# Mutating a minibinder against a Bacillota sigma factor

The target is an RNA polymerase sigma factor from Bacillota, possibly a single domain of it.

Target sequence: MEYTDSEIIDRCLKGNGEYYEILVKRYKKRIYNIAYRFTNNNEDALDITQEVFIKAYNSLDKYDPKFKFVSWILKITTNYCLDNKKKKRLDTMDINLDIENSDTAASAENVFLHKENKREITEAINRLPDKYRILIIMYHNQNLSYKEMSEVLNISMTKVKNRLYRARNILKENLESVKKEESKWIAKKLQC

Starting binder sequence: MFSEELKKELRSLIGPGVSFYPYLRVLPLLPSPEAIAYAKKIFRKAFERWIFDDDDDDEEEEE

In silico complex, binder last:
């Protein structure tokens, strides 16, 4: 049977902390994905994901049930992403991305062109300042509404809209720059 | 002192089939920052495997 997040949290607060495993199962992949898309580093993403679940468990009594649990745990996640020493690890991630992005072409011939587009988009996102990159992930990857983003980030909806507009403009500029830098080599592949 | 017996107990907690809650119960009871750091280090490896375990996702939707 499927428990709501609020029911699980209530059971945890009443001494039945083993129910917390259900929340971990529900959100582990989502939180890892956000952390990975932000840091582009597997070890950093694992560390962030682990720390998020530890923090959330130890702070369950501070959760306000008037808001969705997913918004609350994503707030914790974004705080860890933004507070992490990401500049050093982004340099390391460039090395890791080269290794991890070397997919075998034999496994997905018609997806090969999609991988090249994803590489350009990923690189353009990686060039965003941290505060804009997290907004792109929240809105486009996680499909959060402006209201949910306002709750997660604790800023006004007007500020969310303005920052997201700015983030999209920078992303467009970065994408154009990435394509220009790789124009001859990538254009031959993209024509297919 | 961070004993070999404690290290062995922590490793048994982190073994195959690790769930997150027993780890959370033990973590605040550890006697030193070194023990806490060790537990977090070895748990990260098990946590990586646990994140990508596909069995949990399929069973709930199929039943």
């Amino acid at each position: 049977m499927e428990y709501t997040d609020s029911e699980i949290i209530d059971r945890c607060l009443k001494g039945n902390g083993e129910y917390y495993e259900i929340l971990v199962k529900r959100y582990k992949k989502r939180i890892y994905n956000i952390a990975y898309r932000f840091t582009n580093n597997n070890e950093d993403a694992l560390d962030i994901t682990q720390e998020v679940f530890i923090k959330a468990y130890n702070s369950l009594d501070k959760y306000d049930p008037k808001f969705k649990f997913v918004s609350w745990i994503l707030k914790i996640t974004t705080n860890y992403c933004l507070d992490n020493k990401k500049k050093k690890r982004l340099d390391t991630m460039d090395i890791n991305l080269d290794i991890e992005n070397s997919d075998t072409a034999a496994s997905a011939e018609n997806v090969f062109l999609h991988k090249e587009n994803k590489r350009e988009i990923t690189e353009a996102i990686n060039r965003l300042p941290d505060k804009y990159r997290i907004l792109i992930i929240m809105y486009h990857n996680q499909n959060l509404s402006y209201k949910e983003m306002s709750e997660v980030l604790n800023i006004s909806m007007t500020k969310v809209k303005n920052r997201l507009y700015r983030a999209r403009n920078i992303l467009k500029e970065n994408l154009e720059s990435v394509k220009k830098e790789e124009s001859k080599w990538i254009a031959k592949k993209l024509q297919c | 002192m961070f004993s070999e017996e404690l290290k062995k107990e922590l490793r048994s907690l982190i073994g195959p089939g690790v769930s997150f809650y027993p780890y959370l119960r033990v973590l605040p009871l550890l006697p030193s920052p070194e023990a806490i750091a060790y537990a977090k280090k070895i748990f990260r490896k098990a946590f990586e495997r646990w994140i990508f375990d596909d069995d949990d996702d399929d069973e709930e939707e199929e039943e």

All structures and binding outcomes here are computer predictions, not measurements.

## Step 1: Y21->V/D57->N

Binder Y21 lies against target G17, E18, E21 and Y57, while binder D57 has no lasting contact. Is binding preserved in this variant?

Prediction: Yes, essentially preserved, and the parent sequence stays. V21 trades target Y57 for Y20 and loses the backbone hydrogen bond to E21. The aromatic ring seems dispensable here.

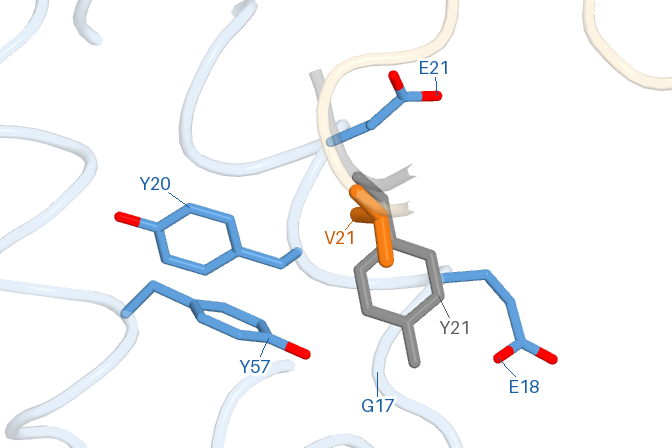
Y21->V beside target G17, E18, Y20, E21 and Y57, with the old side chain gray, the new one orange and the target blue. Throughout, dashed lines are the polar contacts of just the one model drawn; the text goes by what most predictions agree on, which may be fewer bonds.

## Step 2: Y21->L

Leucine replaces the same tyrosine, in the binder's second helix. How does this variant bind compared with the parent sequence?

Prediction: More weakly, so it is dropped. It cannot be placed reliably, and no contacts explain why leucine fares worse than valine.

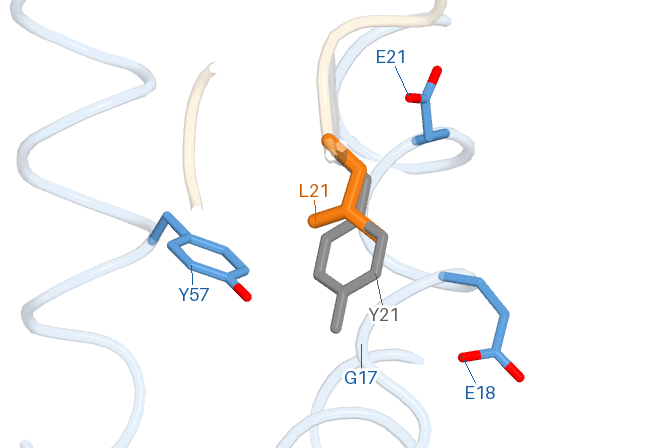
Y21->L near target G17, E18, E21 and Y57.

## Step 3: Y23->F/R44->K

Binder Y23 hydrogen-bonds to target Q50. Binder R44, in the third helix, forms salt bridges with target E43 and D47 and touches L46. Would these mutations tighten or loosen the grip?

Prediction: Tighten it, and this becomes the parent sequence. F23 rests on target Q50 and I54, K44 keeps the arginine's contacts, and binder K40 gains a backbone hydrogen bond with Q50. Shedding the hydroxyl may favor nonpolar packing, but neither mutation is tested alone.

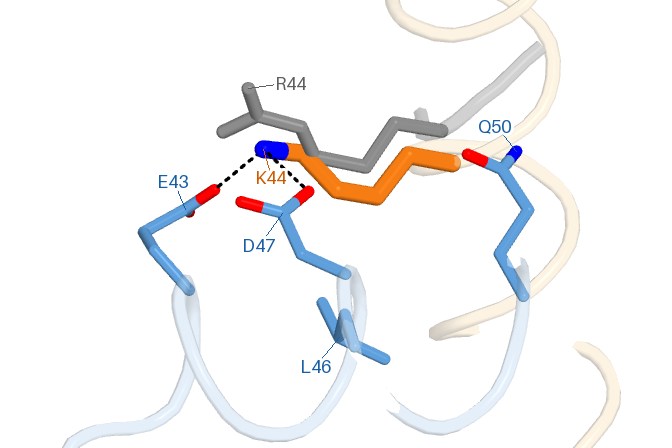
R44->K with target E43, L46, D47 and Q50.

## Step 4: S19->D/F23->L/L24->N/F47->A

Binder S19 grazes target E21. Binder F23 covers target Q50 and I54; L24 meets Y20, I54 and Y57; and F47 meets T49, Q50 and F53. Is binding preserved?

Prediction: No, it is greatly reduced, and the variant is discarded. No dependable pose emerges. Lost hydrophobic bulk and a negative charge near target E21 could both contribute.

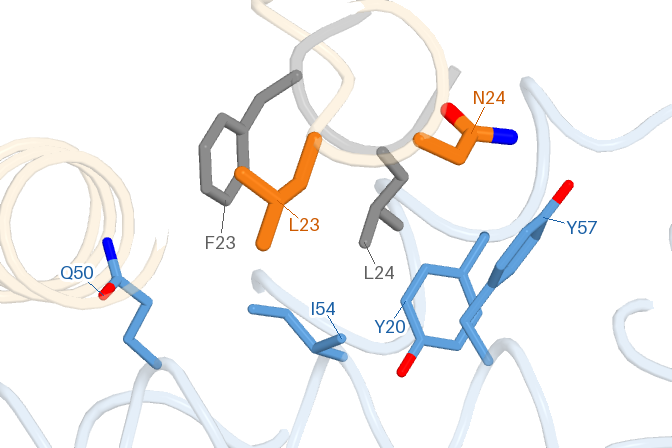
L24->N and F23->L overlaid on the parent's pose, with target Y20, Q50, I54 and Y57.

## Step 5: M1->G/S19->R/F47->M/D53->G

Binder M1 and D53 sit in loops without steady target contacts. Binder S19 skims target E21, and F47 lies on T49, Q50 and F53. How does this variant's binding compare with the parent's?

Prediction: It binds more tightly, and all four mutations carry forward. R19 packs against target E21, where a positive charge plausibly helps, though no salt bridge appears. M47 keeps target T49 and Q50 but gives up F53. The credit cannot be divided.

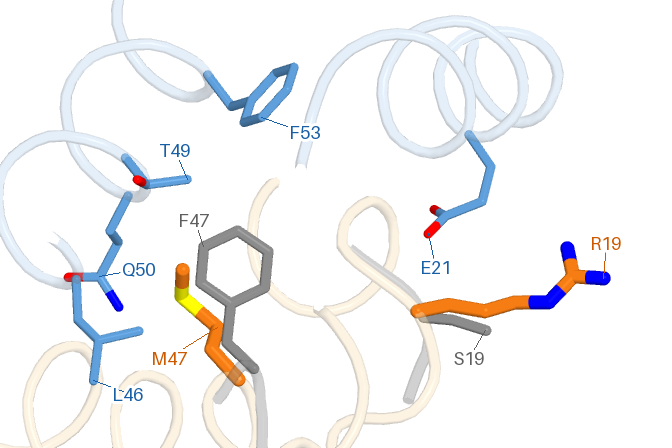
F47->M and S19->R with target E21, L46, T49, Q50 and F53.

## Step 6: Y21->F/F43->N/E48->G/I51->S

Binder Y21 contacts target G17, E18, E21 and Y57, F43 brushes Q50, and I51 touches Y32. Binder E48 hydrogen-bonds to target N42 and touches L46, close to the like-charged E43. Does the grip tighten or loosen?

Prediction: It loosens sharply, so the parent stays. The binder's placement is uncertain. Smaller side chains may strip away packing, and glycine may destabilize the third helix.

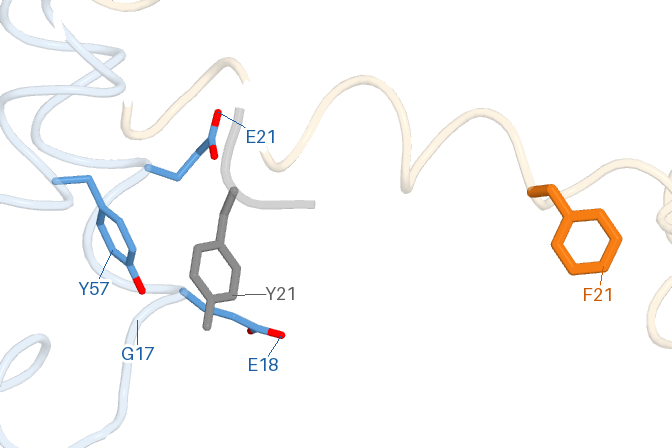
Y21->F superimposed on the parent's pose, near target G17, E18, E21 and Y57.

## Step 7: F20->V/E48->D

Binder F20 spans target V24, Q50, F53 and I54, with a backbone hydrogen bond to E21. Binder E48 reaches target N42 and L46. Is binding preserved?

Prediction: No, it falls steeply, and the pair is rejected. The binder shifts. V20 retains only target V24 and the backbone bond, while D48 loses the bond to N42. Both side chains may be too short.

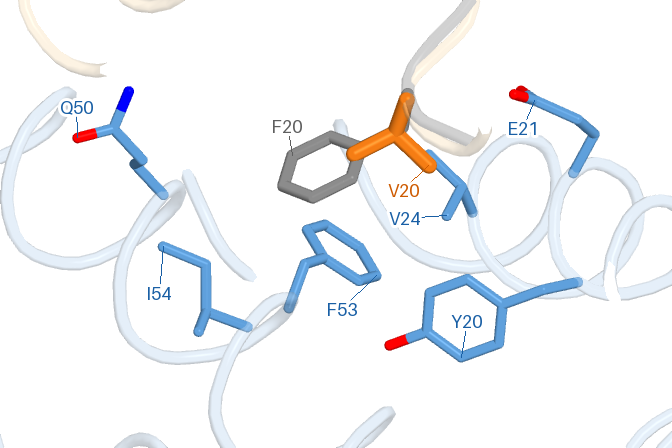
F20->V among target Y20, E21, V24, Q50, F53 and I54.

## Step 8: V18->P/F23->T/L24->F/M47->H

Binder V18 just reaches target E21. Binder F23 and L24 share target I54, with L24 also on Y20 and Y57, and M47 touches T49 and Q50. How does this variant bind relative to the parent?

Prediction: Far more weakly, and nothing is kept. No convincing complex forms in the model. Shrinking one neighbor of target I54 while enlarging another may spoil the fit, though the other mutations could also matter.

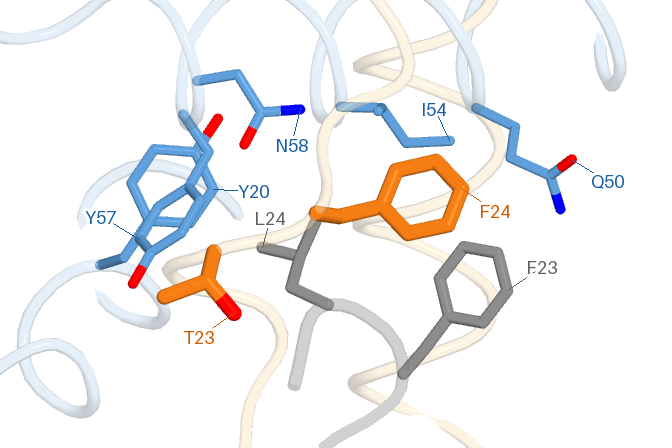
L24->F and F23->T placed on the parent's pose, with target Y20, Q50, I54, Y57 and N58.

## Step 9: F43->W/E48->Y/I51->A/D54->Y

Binder F43 lightly touches target Q50, E48 meets N42 and L46, and I51 meets Y32. Binder D54 has no persistent partner. Would these mutations tighten or loosen the grip?

Prediction: Loosen it, leaving the parent unchanged. W43 presses on target Q50, A51 still reaches Y32, and Y48 touches N42 without hydrogen bonding. The pose moves, pulling binder R19 off target E21 and M47 off T49 and Q50. The added bulk may displace useful contacts.

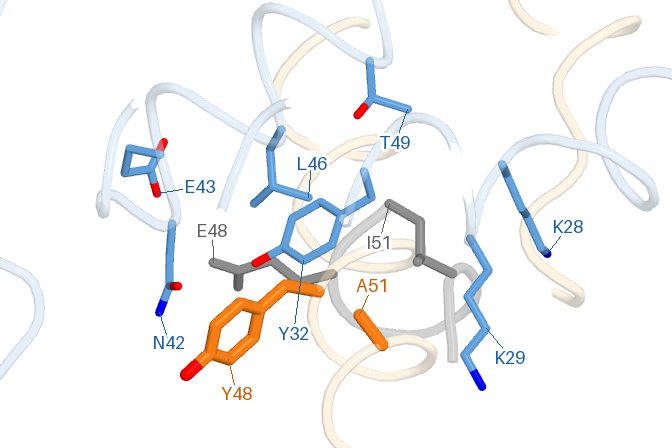
E48->Y and I51->A with target K28, K29, Y32, N42, E43, L46 and T49.

## Step 10: L24->Q/F43->I/K44->A/E48->R

Binder L24 sits against target Y20, I54 and Y57, and F43 grazes Q50. Binder K44 pairs with target E43 and D47, while E48 bonds to N42. Is binding preserved?

Prediction: No, it is much reduced, and the variant is set aside. Its pose is unresolved. Alanine cannot form salt bridges, and glutamine probably suits the hydrophobic patch poorly.

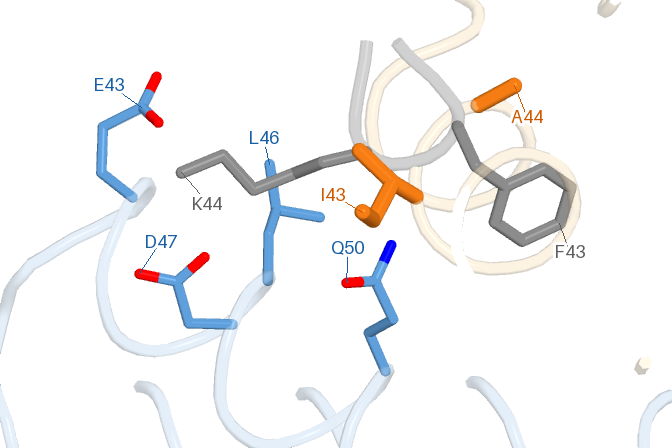
F43->I and K44->A overlaid on the parent's pose, with target E43, L46, D47 and Q50.

## Step 11: W50->Q

Binder W50 lies across target V24 and K28, with a backbone hydrogen bond to K28. How does the variant's binding compare with the parent's?

Prediction: It is weaker, so tryptophan stays. The glutamine only brushes target K28, and binder F20 loses target I54. The broad ring probably covers valine and the lysine's hydrocarbon stem better than a polar side chain can.

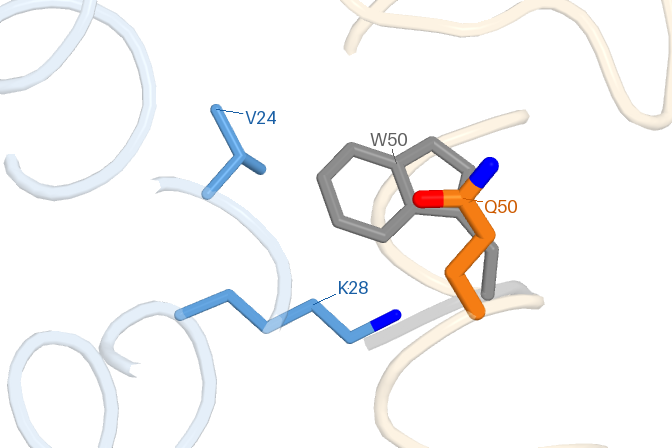
W50->Q beside target V24 and K28.

## Step 12: F43->W

Binder F43 makes only glancing contact with target Q50. Would tryptophan tighten or loosen the grip?

Prediction: Loosen it, and phenylalanine remains. W43 packs against target Q50, but binder F20, F23 and M47 all lose that residue. Despite gains elsewhere, the larger ring appears to crowd out its neighbors.

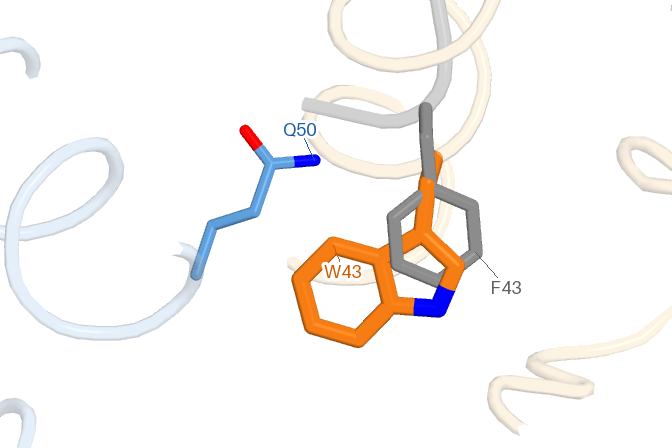
F43->W next to target Q50.

## Step 13: M47->L

Binder M47 rests on target T49 and Q50. Is binding preserved with leucine?

Prediction: Preserved and improved, giving a new parent sequence. L47 keeps both contacts. Binder F43 settles onto target Q50, I51 gains K28, and E48 is no longer close to E43. The less flexible leucine may seat the helix better.

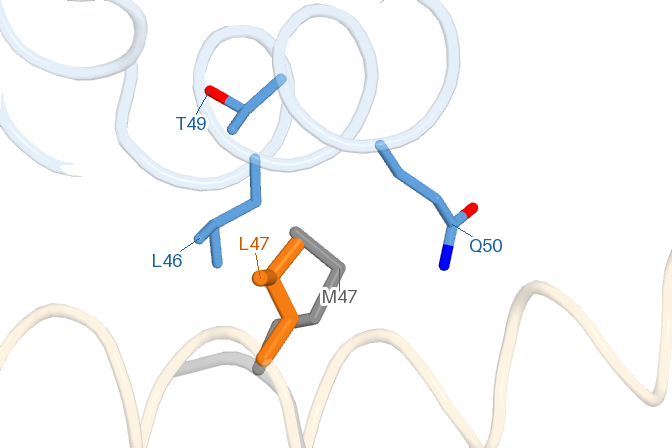
M47->L with target L46, T49 and Q50, the old binder laid onto the new pose.

## Step 14: I14->G/F23->Y/K40->R/W50->F

Binder I14 has no steady target contact, and F23 touches target Q50 and I54. Binder K40 engages target Q50 and forms a salt bridge with E51, while W50 covers V24, K25 and K28. How does this variant bind compared with the parent?

Prediction: Much more weakly, so it is abandoned. No trustworthy pose is available to explain why. The starting binder accommodates Y23, so that reversal alone is an unlikely cause.

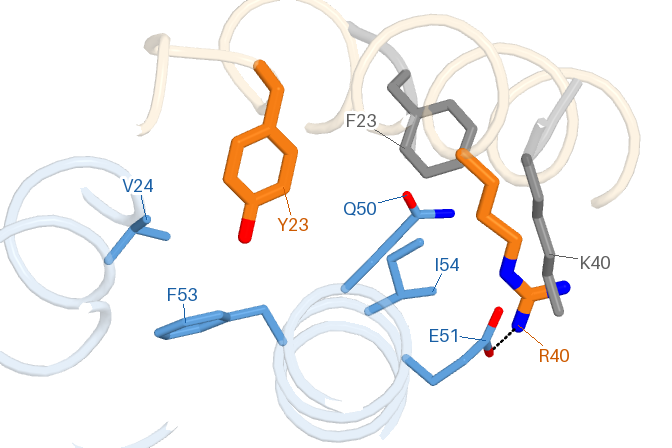
K40->R and F23->Y with target V24, Q50, E51, F53 and I54.

## Step 15: F20->Y/L47->V/D56->S/E61->K

Binder F20 contacts target E21, V24, Q50, F53 and I54, and L47 touches T49 and Q50. Binder D56 forms a salt bridge with target K28, while E61 has no regular partner. Does the grip tighten or loosen?

Prediction: It loosens greatly, and the parent stands. Y20 loses target Q50 and I54, V47 loses T49, and the salt bridge disappears, as does binder E48's bond to target N42. A hydroxyl may fit this largely nonpolar site poorly, but its effect is not isolated.

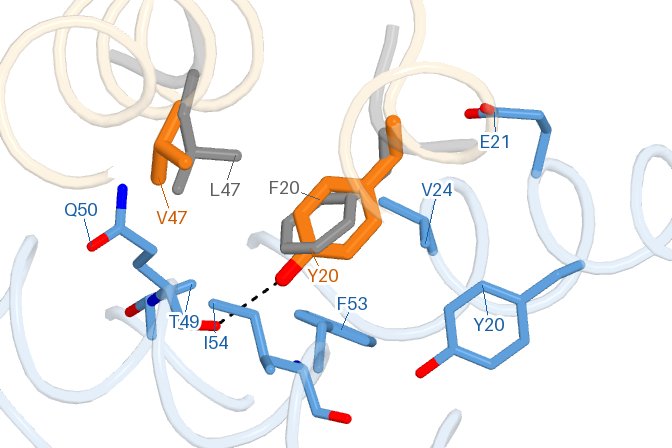
F20->Y and L47->V with target Y20, E21, V24, T49, Q50, F53 and I54.

## What this target wants from a binder

The best design comes from step 13 and is predicted to bind far better than the start. It carries M1->G/S19->R/Y23->F/R44->K/F47->L/D53->G.

Final binder sequence: GFSEELKKELRSLIGPGVRFYPFLRVLPLLPSPEAIAYAKKIFKKALERWIFGDDDDDEEEEE

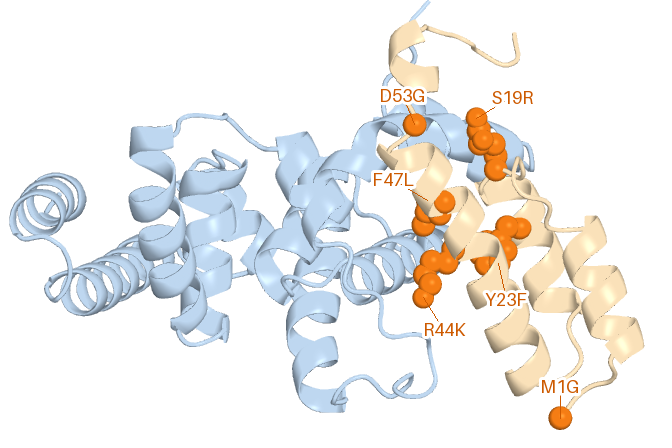
The final complex, with the target pale blue, the binder pale orange and side chains that differ from the start as orange spheres.

The predictions favor a hydrophobic second helix, with binder F20, F23, L24 and L27 gathered around target I54 and nearby Y20, V24, F53 and Y57. Binder position 21 accepts tyrosine or valine. In the third helix, single mutations support leucine over methionine at 47, phenylalanine over tryptophan at 43, and tryptophan over glutamine at 50. Binder I51 and F52 cover target Y32.

Around this core, the favored design places complementary polar groups: binder R19 by target E21, K40 by E51, K44 by E43 and D47, E48 by N42, and D56 by K28. Their individual contributions are not isolated.

The predictions argue against leucine at binder position 21, extra bulk beside target Q50, and combinations that shrink the hydrophobic core or make it more polar.